Side chains at the interface of an antibody and a HEPN domain

The surface this antibody covers lies on a HEPN domain-containing protein from Desulfovibrionaceae. It takes in a loop, the start of the helix that follows, and one side of the helix near the C-terminus, and it mixes nonpolar side chains with charged ones. Every structure and binding outcome here is a computed prediction, not a measurement.

The target sequence is: MNTVPALLVKAADSLRAARLLASEGHFDFAMSRAYFIMHYVAEAFLLTQKLDVHDPEGVVDAFGQRFAYTSVLPPVFHRWLVEAEGLRNKADFETDTGLTPEIVAEQIDRARAFMHLAREELSEATK

The binder is an antibody Fv, and it starts as: VH: QVQLVQSGAEVKKPGASVKVSCKAFGYTKTSGFIHWVRQAPGQGLEWVGWIHPLIGTTNYAQKFQGRVTMTRDTSISTAYMELSRLRSDDTAVYYCARMRGLQRRFDIWGQGTMVTVSS VL: DIQMTQSPSSVSASVGDRVTIACRASESISNKANWYQQRPGKAPQLLIYAASSLQSGVPSRFSGSGSGTDFTLTINSLQPEDFATYYCQQVQGLPLTFGGGTKLEIK

Computed backbone of the complex, before any changes:
Amino acid sequence: MNTVPALLVKAADSLRAARLLASEGHFDFAMSRAYFIMHYVAEAFLLTQKLDVHDPEGVVDAFGQRFAYTSVLPPVFHRWLVEAEGLRNKADFETDTGLTPEIVAEQIDRARAFMHLAREELSEATK
Amino acid sequence: QVQLVQSGAEVKKPGASVKVSCKAFGYTKTSGFIHWVRQAPGQGLEWVGWIHPLIGTTNYAQKFQGRVTMTRDTSISTAYMELSRLRSDDTAVYYCARMRGLQRRFDIWGQGTMVTVSS
Amino acid sequence: DIQMTQSPSSVSASVGDRVTIACRASESISNKANWYQQRPGKAPQLLIYAASSLQSGVPSRFSGSGSGTDFTLTINSLQPEDFATYYCQQVQGLPLTFGGGTKLEIK
């Protein structure tokens, strides 16, 4: 069973990986890692609801239902998660992705903001 | 301990605008939503809206849509509520209050700011 | 919008009494009801969240119950400092809404 702290560590490791890949010009790979930062963060939130969901589609949908549509968390994070998942699919499965350094940098910044939200909301005081 | 400290009382004429500040102190001063709630003299509590300081997004009650603007300055840990085209029935104490997203409750309130609108 | 109907609007009681305040939501809000105390001239203070959970630092004479549409706040063994106005609140949906308040007067 994954734990909230372990998922947030994995998100942080994925951020480091995404930045490294982007610095070397591997924007498709960096985009894939940027999505998974958000994925692990979303999983961490879902654990607070005792939801055992791990596939991308399930995580995106459950996060929307439990946190975004009700404004428990700022709804923009669900929109960002949805967009990042779509860009991850392009990055992983298409050969002409249109992913620019600017697009990837924005996605990494969004992922970092989502990690910040998670650290604020899922701190020791909320366990 | 987190504290919310609001700006001082305001007296305004109808048609004017007022901007109330809400400054956060403490280690988690940007954590969660900042909501604004008002209370007319002798009346109950009325929700105005929220801002999330991390990203600056807002949501306003329909009654205030078009007259209220909520902003923040993260460098000084301060949220603002501006209400325009003031009417006498906007006379109220305006509170800011924190709600952490997973903790659906107002656990910390500012001291309130009295806004009086009179001709 | 979810309306919160609070009753009674006022109650007079003596020190030591048990007081019960009711709140009804216009639709189910699960356990997403909070209770606040407001002393004259002061900001509201949280007493109860999630219908029945006692906020840290709140005396144990306060308790909350209910789920769905019907919620109650109970004060056992009323104390002089409990003279205040009490509000329920729903946090199920936006706009957030409060009950109309119950003014508790000490005889």

Numbering is sequential along each chain and follows no antibody scheme. Binder residues are marked heavy or light. We compare each mutant with the reference, meaning the best design so far.

In the starting model, heavy Phe33, Trp50, His52, Ile55 and Thr57 cover the target from Val72 to Phe77. Heavy Leu54 rests on target His116 and Leu117. In CDR-H3, the backbones of heavy Gly101 and Leu102 hydrogen-bond to target Glu121, while the leucine side chain meets target Phe45 and Phe67.

Heavy T57E, in CDR-H2, produces tighter predicted binding than the starting design. The threonine simply lies against target Val76. Glutamate keeps that contact, reaches target Pro74, hydrogen-bonds to the Val76 backbone and forms a salt bridge with target Arg79. The first turn of a helix has free backbone NH groups, so a carboxylate probably suits this spot, especially with an arginine nearby. This mutant becomes the reference.

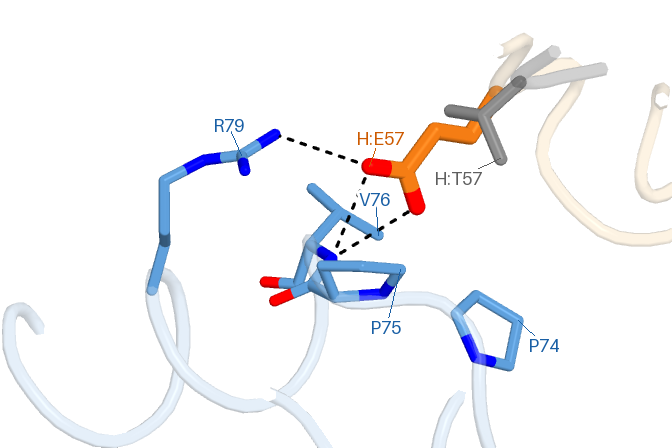
Heavy T57E, with the old side chain in gray, the new one in orange, and target Pro74, Pro75, Val76 and Arg79 in blue. Only one of the repeated predictions is pictured each time, with dashes for its possible hydrogen bonds; the text goes by what most predictions agree on, which may be fewer bonds.

Carrying heavy Q103R, in CDR-H3, the binder is expected to attach about as firmly as the reference. The glutamine has no lasting contact, whereas arginine lies against target Lys127. Both partners are positively charged and the lysine ends the chain, which may be why the added contact is worth little. The reference stays.

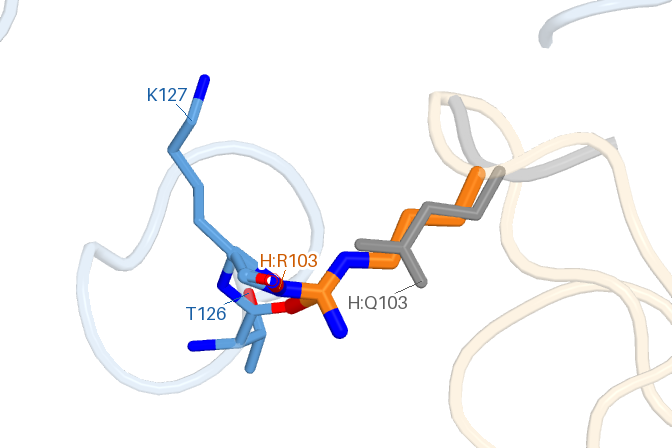
Heavy Q103R beside target Thr126 and Lys127.

If heavy I55V and heavy Q103R go in together, the target is predicted to find the binder a tighter partner. In CDR-H2, the smaller valine keeps isoleucine's contacts with target Val76, Phe77 and Trp80 but gives up Pro74. Heavy Arg103 only grazes target Thr126 and Lys127, and heavy Arg104 leaves target Val72. Since Q103R alone changes little, the gain probably comes from the valine, by itself or in combination, perhaps through an easier fit against the aromatic rings. Both swaps pass into the reference.

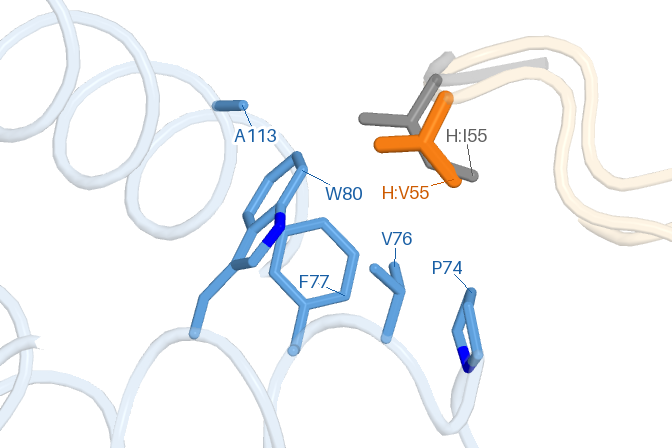
Heavy I55V among target Pro74, Val76, Phe77, Trp80 and Ala113.

Here is what heavy R100I with light A33L does: it raises predicted affinity. In the reference, heavy Arg100 of CDR-H3 merely brushes target Glu121 and Thr126, and isoleucine brushes only Glu121. Light position 33, in CDR-L1, has no regular target contact with either side chain. Heavy Arg104 does return to target Val72, but the contacts do not really explain the gain, and we cannot assign it to one swap. Both are carried forward.

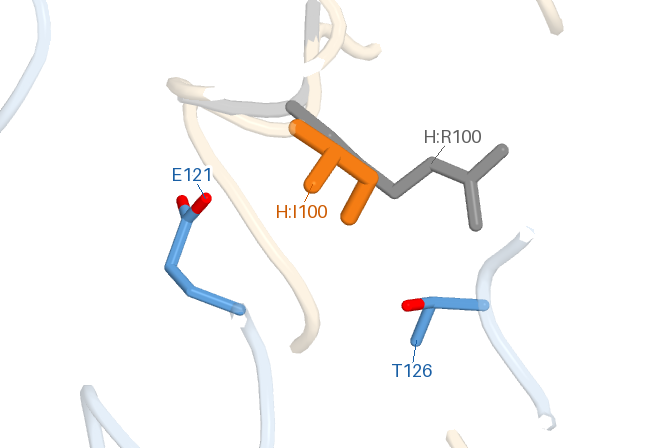
Heavy R100I near target Glu121 and Thr126.

The computed binding call for heavy W50H, in CDR-H2, is a loss. Tryptophan sits against target Pro75, while histidine makes no dependable contact. Proline rings pair well with broad aromatic faces, and the smaller ring probably cannot span the distance. Heavy Val55 picks up target Pro74, evidently without making up the difference, so the reference keeps its tryptophan.

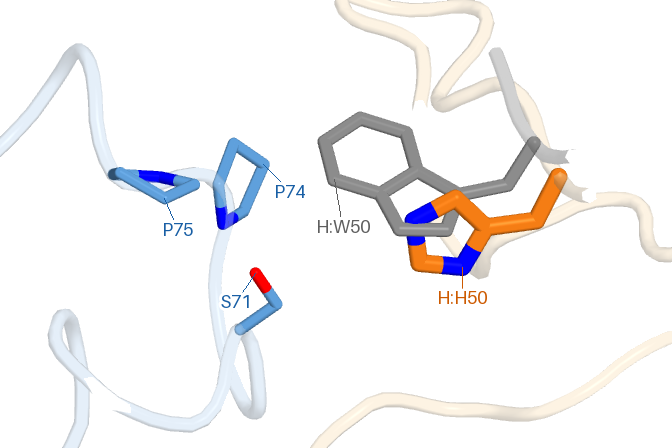
Heavy W50H with target Ser71, Pro74 and Pro75.

Light L94T, in CDR-L3, produces modelled binding roughly equivalent to that of the reference. The leucine touches target Ser71, and the shorter threonine lets that contact go. A nonpolar side chain against a small polar loop residue probably contributes little in the first place. The swap is not kept.

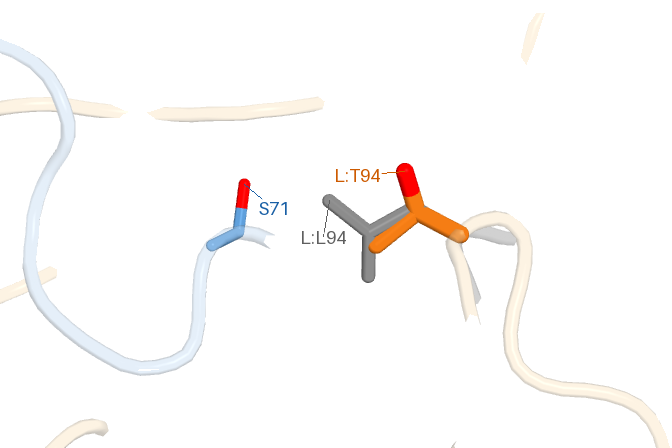
Light L94T beside target Ser71.

Carrying heavy W50L and heavy G101I, the binder is predicted to attach far less firmly. The model cannot place this mutant reliably on the target, so we can reason only from the old contacts. One swap removes the ring that covers target Pro75. The other adds a branched side chain where the glycine backbone bonds to target Glu121, which could crowd that approach or reshape the loop. This mutant alone cannot separate the two effects, and both swaps are dropped.

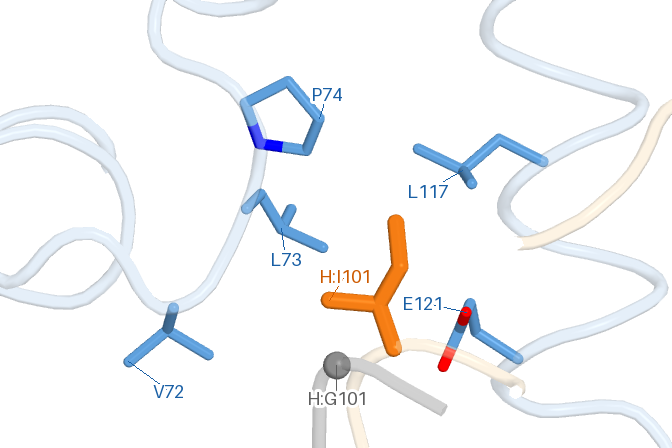
Heavy G101I with target Val72, Leu73, Pro74, Leu117 and Glu121.

If heavy L54Y and heavy G101L are engineered in, the target is expected to find the binder a far looser partner. Again there is no trustworthy model of the complex. Tyrosine may be too large for the place that heavy Leu54, in CDR-H2, occupies on target His116 and Leu117. Notice also that this mutant and the previous one both replace heavy Gly101, which suggests little room there, although neither tests it alone. The reference is unchanged.

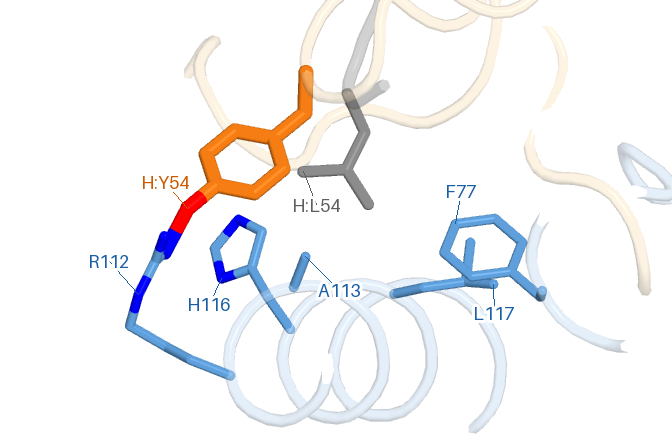
Heavy L54Y with target Phe77, Arg112, Ala113, His116 and Leu117.

Here is what heavy S31D with light L94H does: it leaves predicted affinity about the same. Heavy Ser31, in CDR-H1, only skims target Glu120 and Thr126, whereas aspartate presses against Glu120 and brings like charges together. Light His94 touches target Ser71 as leucine does, and heavy Arg103 settles on target Thr126 and hydrogen-bonds to its backbone. The repulsion and the new bond may cancel, or both may be minor. Neither swap is retained.

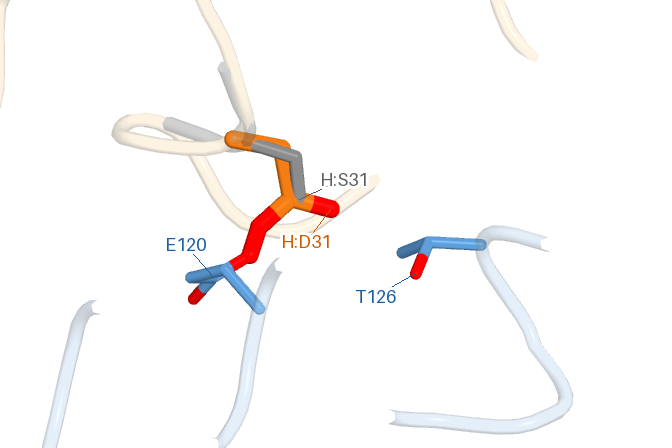
Heavy S31D near target Glu120 and Thr126.

The computed call for heavy S31K with heavy L54R is a large loss of binding. Both new side chains engage target Glu120, the lysine by a hydrogen bond to its backbone and the arginine by a salt bridge. Heavy Trp50 also gains target Ser71, and heavy Arg103 bonds to the backbone of target Lys127. However, heavy position 54 abandons target His116 and Leu117, heavy Val55 loses target Val76 and Trp80, and heavy Gly101 loses its bond to target Glu121. The new polar contacts apparently cannot repay that disruption, and the reference stays.

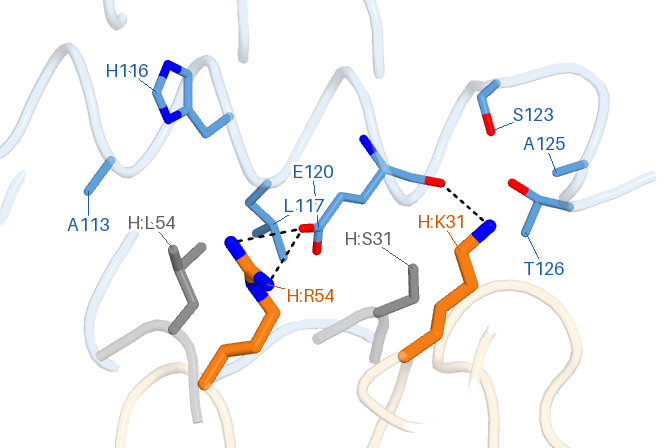
Heavy L54R and S31K with target residues including His116, Leu117, Glu120 and Thr126.

Heavy L54K alone, compared with the reference, produces far looser predicted binding. Lysine trades leucine's contacts with target His116 and Leu117 for a salt bridge to target Glu120. Nearby, heavy Val55 loses target Trp80 and gains Pro74, while heavy Glu57 comes off that proline. This single swap isolates the position, and it suggests that a salt bridge, which must compete with water, is a poor substitute for leucine's close fit. The leucine remains.

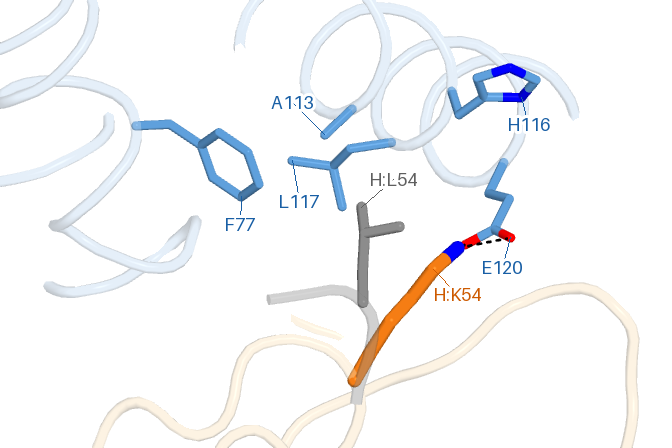
Heavy L54K with target Phe77, Ala113, His116, Leu117 and Glu120.

Carrying heavy W50L and heavy E57T, the binder is expected to attach less firmly. Leucine fails to hold target Pro75. Threonine still touches target Val76 but gives up the backbone hydrogen bond, the Pro74 contact and the Arg79 salt bridge, while heavy Val55 gains target Pro74. The result agrees with the single swaps at both positions, and neither change is kept. The loss is also milder than when W50L accompanies G101I, which adds to the indirect case for heavy Gly101.

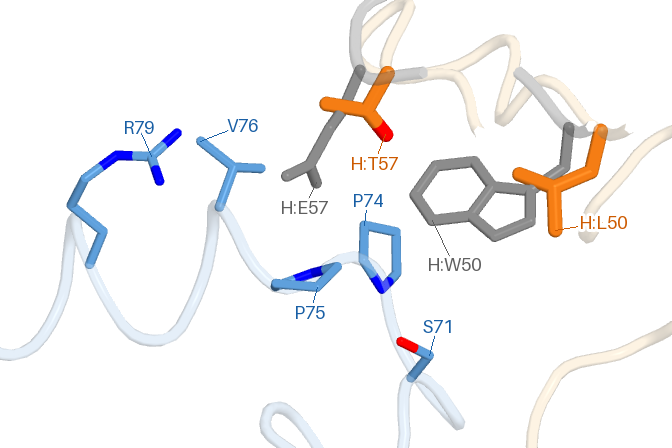
Heavy E57T and W50L with target Ser71, Pro74, Pro75, Val76 and Arg79.

If heavy I100F and heavy R105Y are built into CDR-H3, the target is predicted to find the binder an essentially unchanged partner. Phenylalanine lies against target Glu121 and Thr126, where isoleucine hardly reaches Glu121. Heavy position 105 has no persistent contact before or after. An aromatic ring may gain little from these polar neighbours, though opposing effects of the two swaps cannot be excluded. The reference stands.

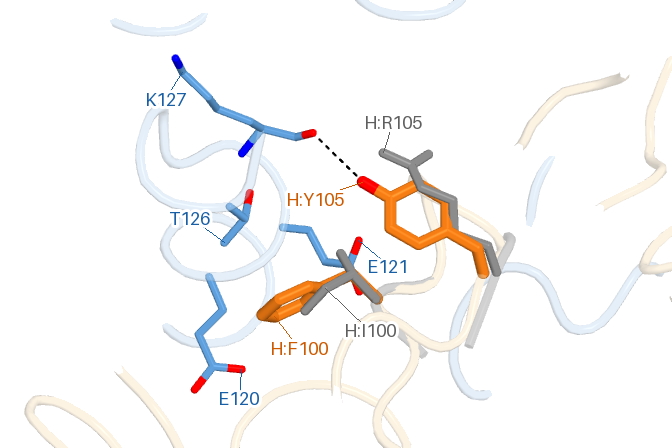
Heavy I100F and R105Y with target Glu120, Glu121, Thr126 and Lys127.

Here is what heavy L54I with heavy R103S does: it sharply lowers predicted affinity. Isoleucine still meets target His116 and Leu117, while serine loses arginine's contact with target Lys127 and just grazes Ala125. These modest changes do not explain so large a loss. The earlier indifference to Q103R casts suspicion on isoleucine, which branches closer to the backbone than leucine, but neither swap is tested alone. Both are set aside.

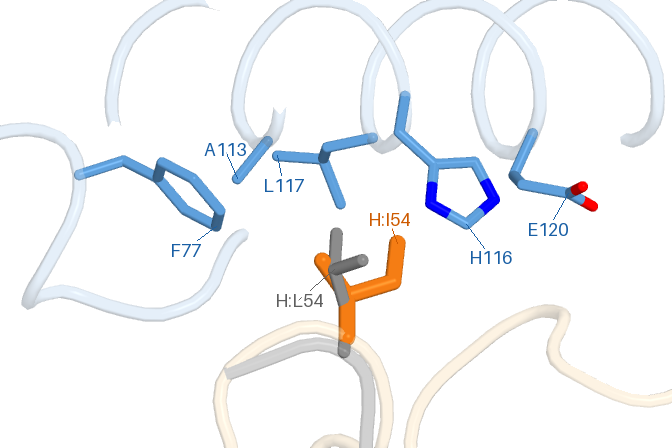
Heavy L54I with target Phe77, Ala113, His116, Leu117 and Glu120.

The best design of the series therefore carries heavy I55V, T57E, R100I and Q103R together with light A33L. Its predicted binding is far better than that of the start, and its interface is modelled with confidence.

Its sequence is: VH: QVQLVQSGAEVKKPGASVKVSCKAFGYTKTSGFIHWVRQAPGQGLEWVGWIHPLVGETNYAQKFQGRVTMTRDTSISTAYMELSRLRSDDTAVYYCARMIGLRRRFDIWGQGTMVTVSS VL: DIQMTQSPSSVSASVGDRVTIACRASESISNKLNWYQQRPGKAPQLLIYAASSLQSGVPSRFSGSGSGTDFTLTINSLQPEDFATYYCQQVQGLPLTFGGGTKLEIK

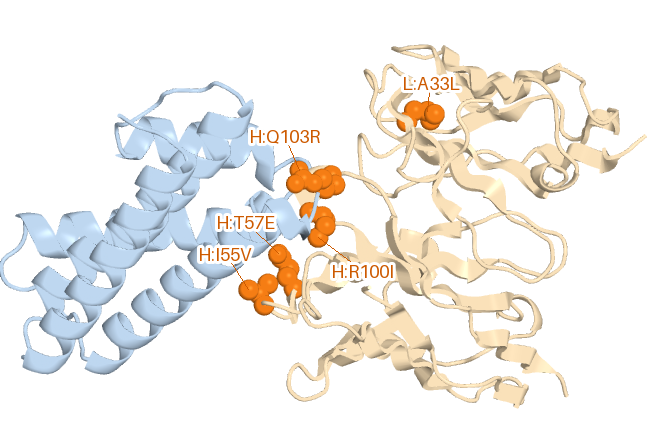
The whole final complex, with the target in pale blue, the binder in pale orange, and side chains that differ from the start as orange spheres.

What does this target want from a binder? The predictions favor a largely nonpolar heavy-chain surface with a well-placed negative charge. In CDR-H2, that means tryptophan at heavy 50 over target Pro75, leucine at heavy 54 on target His116 and Leu117, and glutamate at heavy 57 reaching target Arg79 and the Val76 backbone. Valine at heavy 55 also looks preferable, at least alongside heavy Arg103. On less direct evidence, the predictions favor glycine at heavy 101, next to target Glu121. Heavy Phe33, His52 and Leu102 contact the target in both the starting and final models but are never varied. Light 94 is tolerant, and heavy 105 appears to be.

The predictions argue against shrinking heavy Trp50, adding bulk at heavy 101, or exchanging the fit of heavy Leu54 for a salt bridge to target Glu120. Every mutant that replaces that leucine is predicted to bind far worse, so even a conservative swap there calls for caution.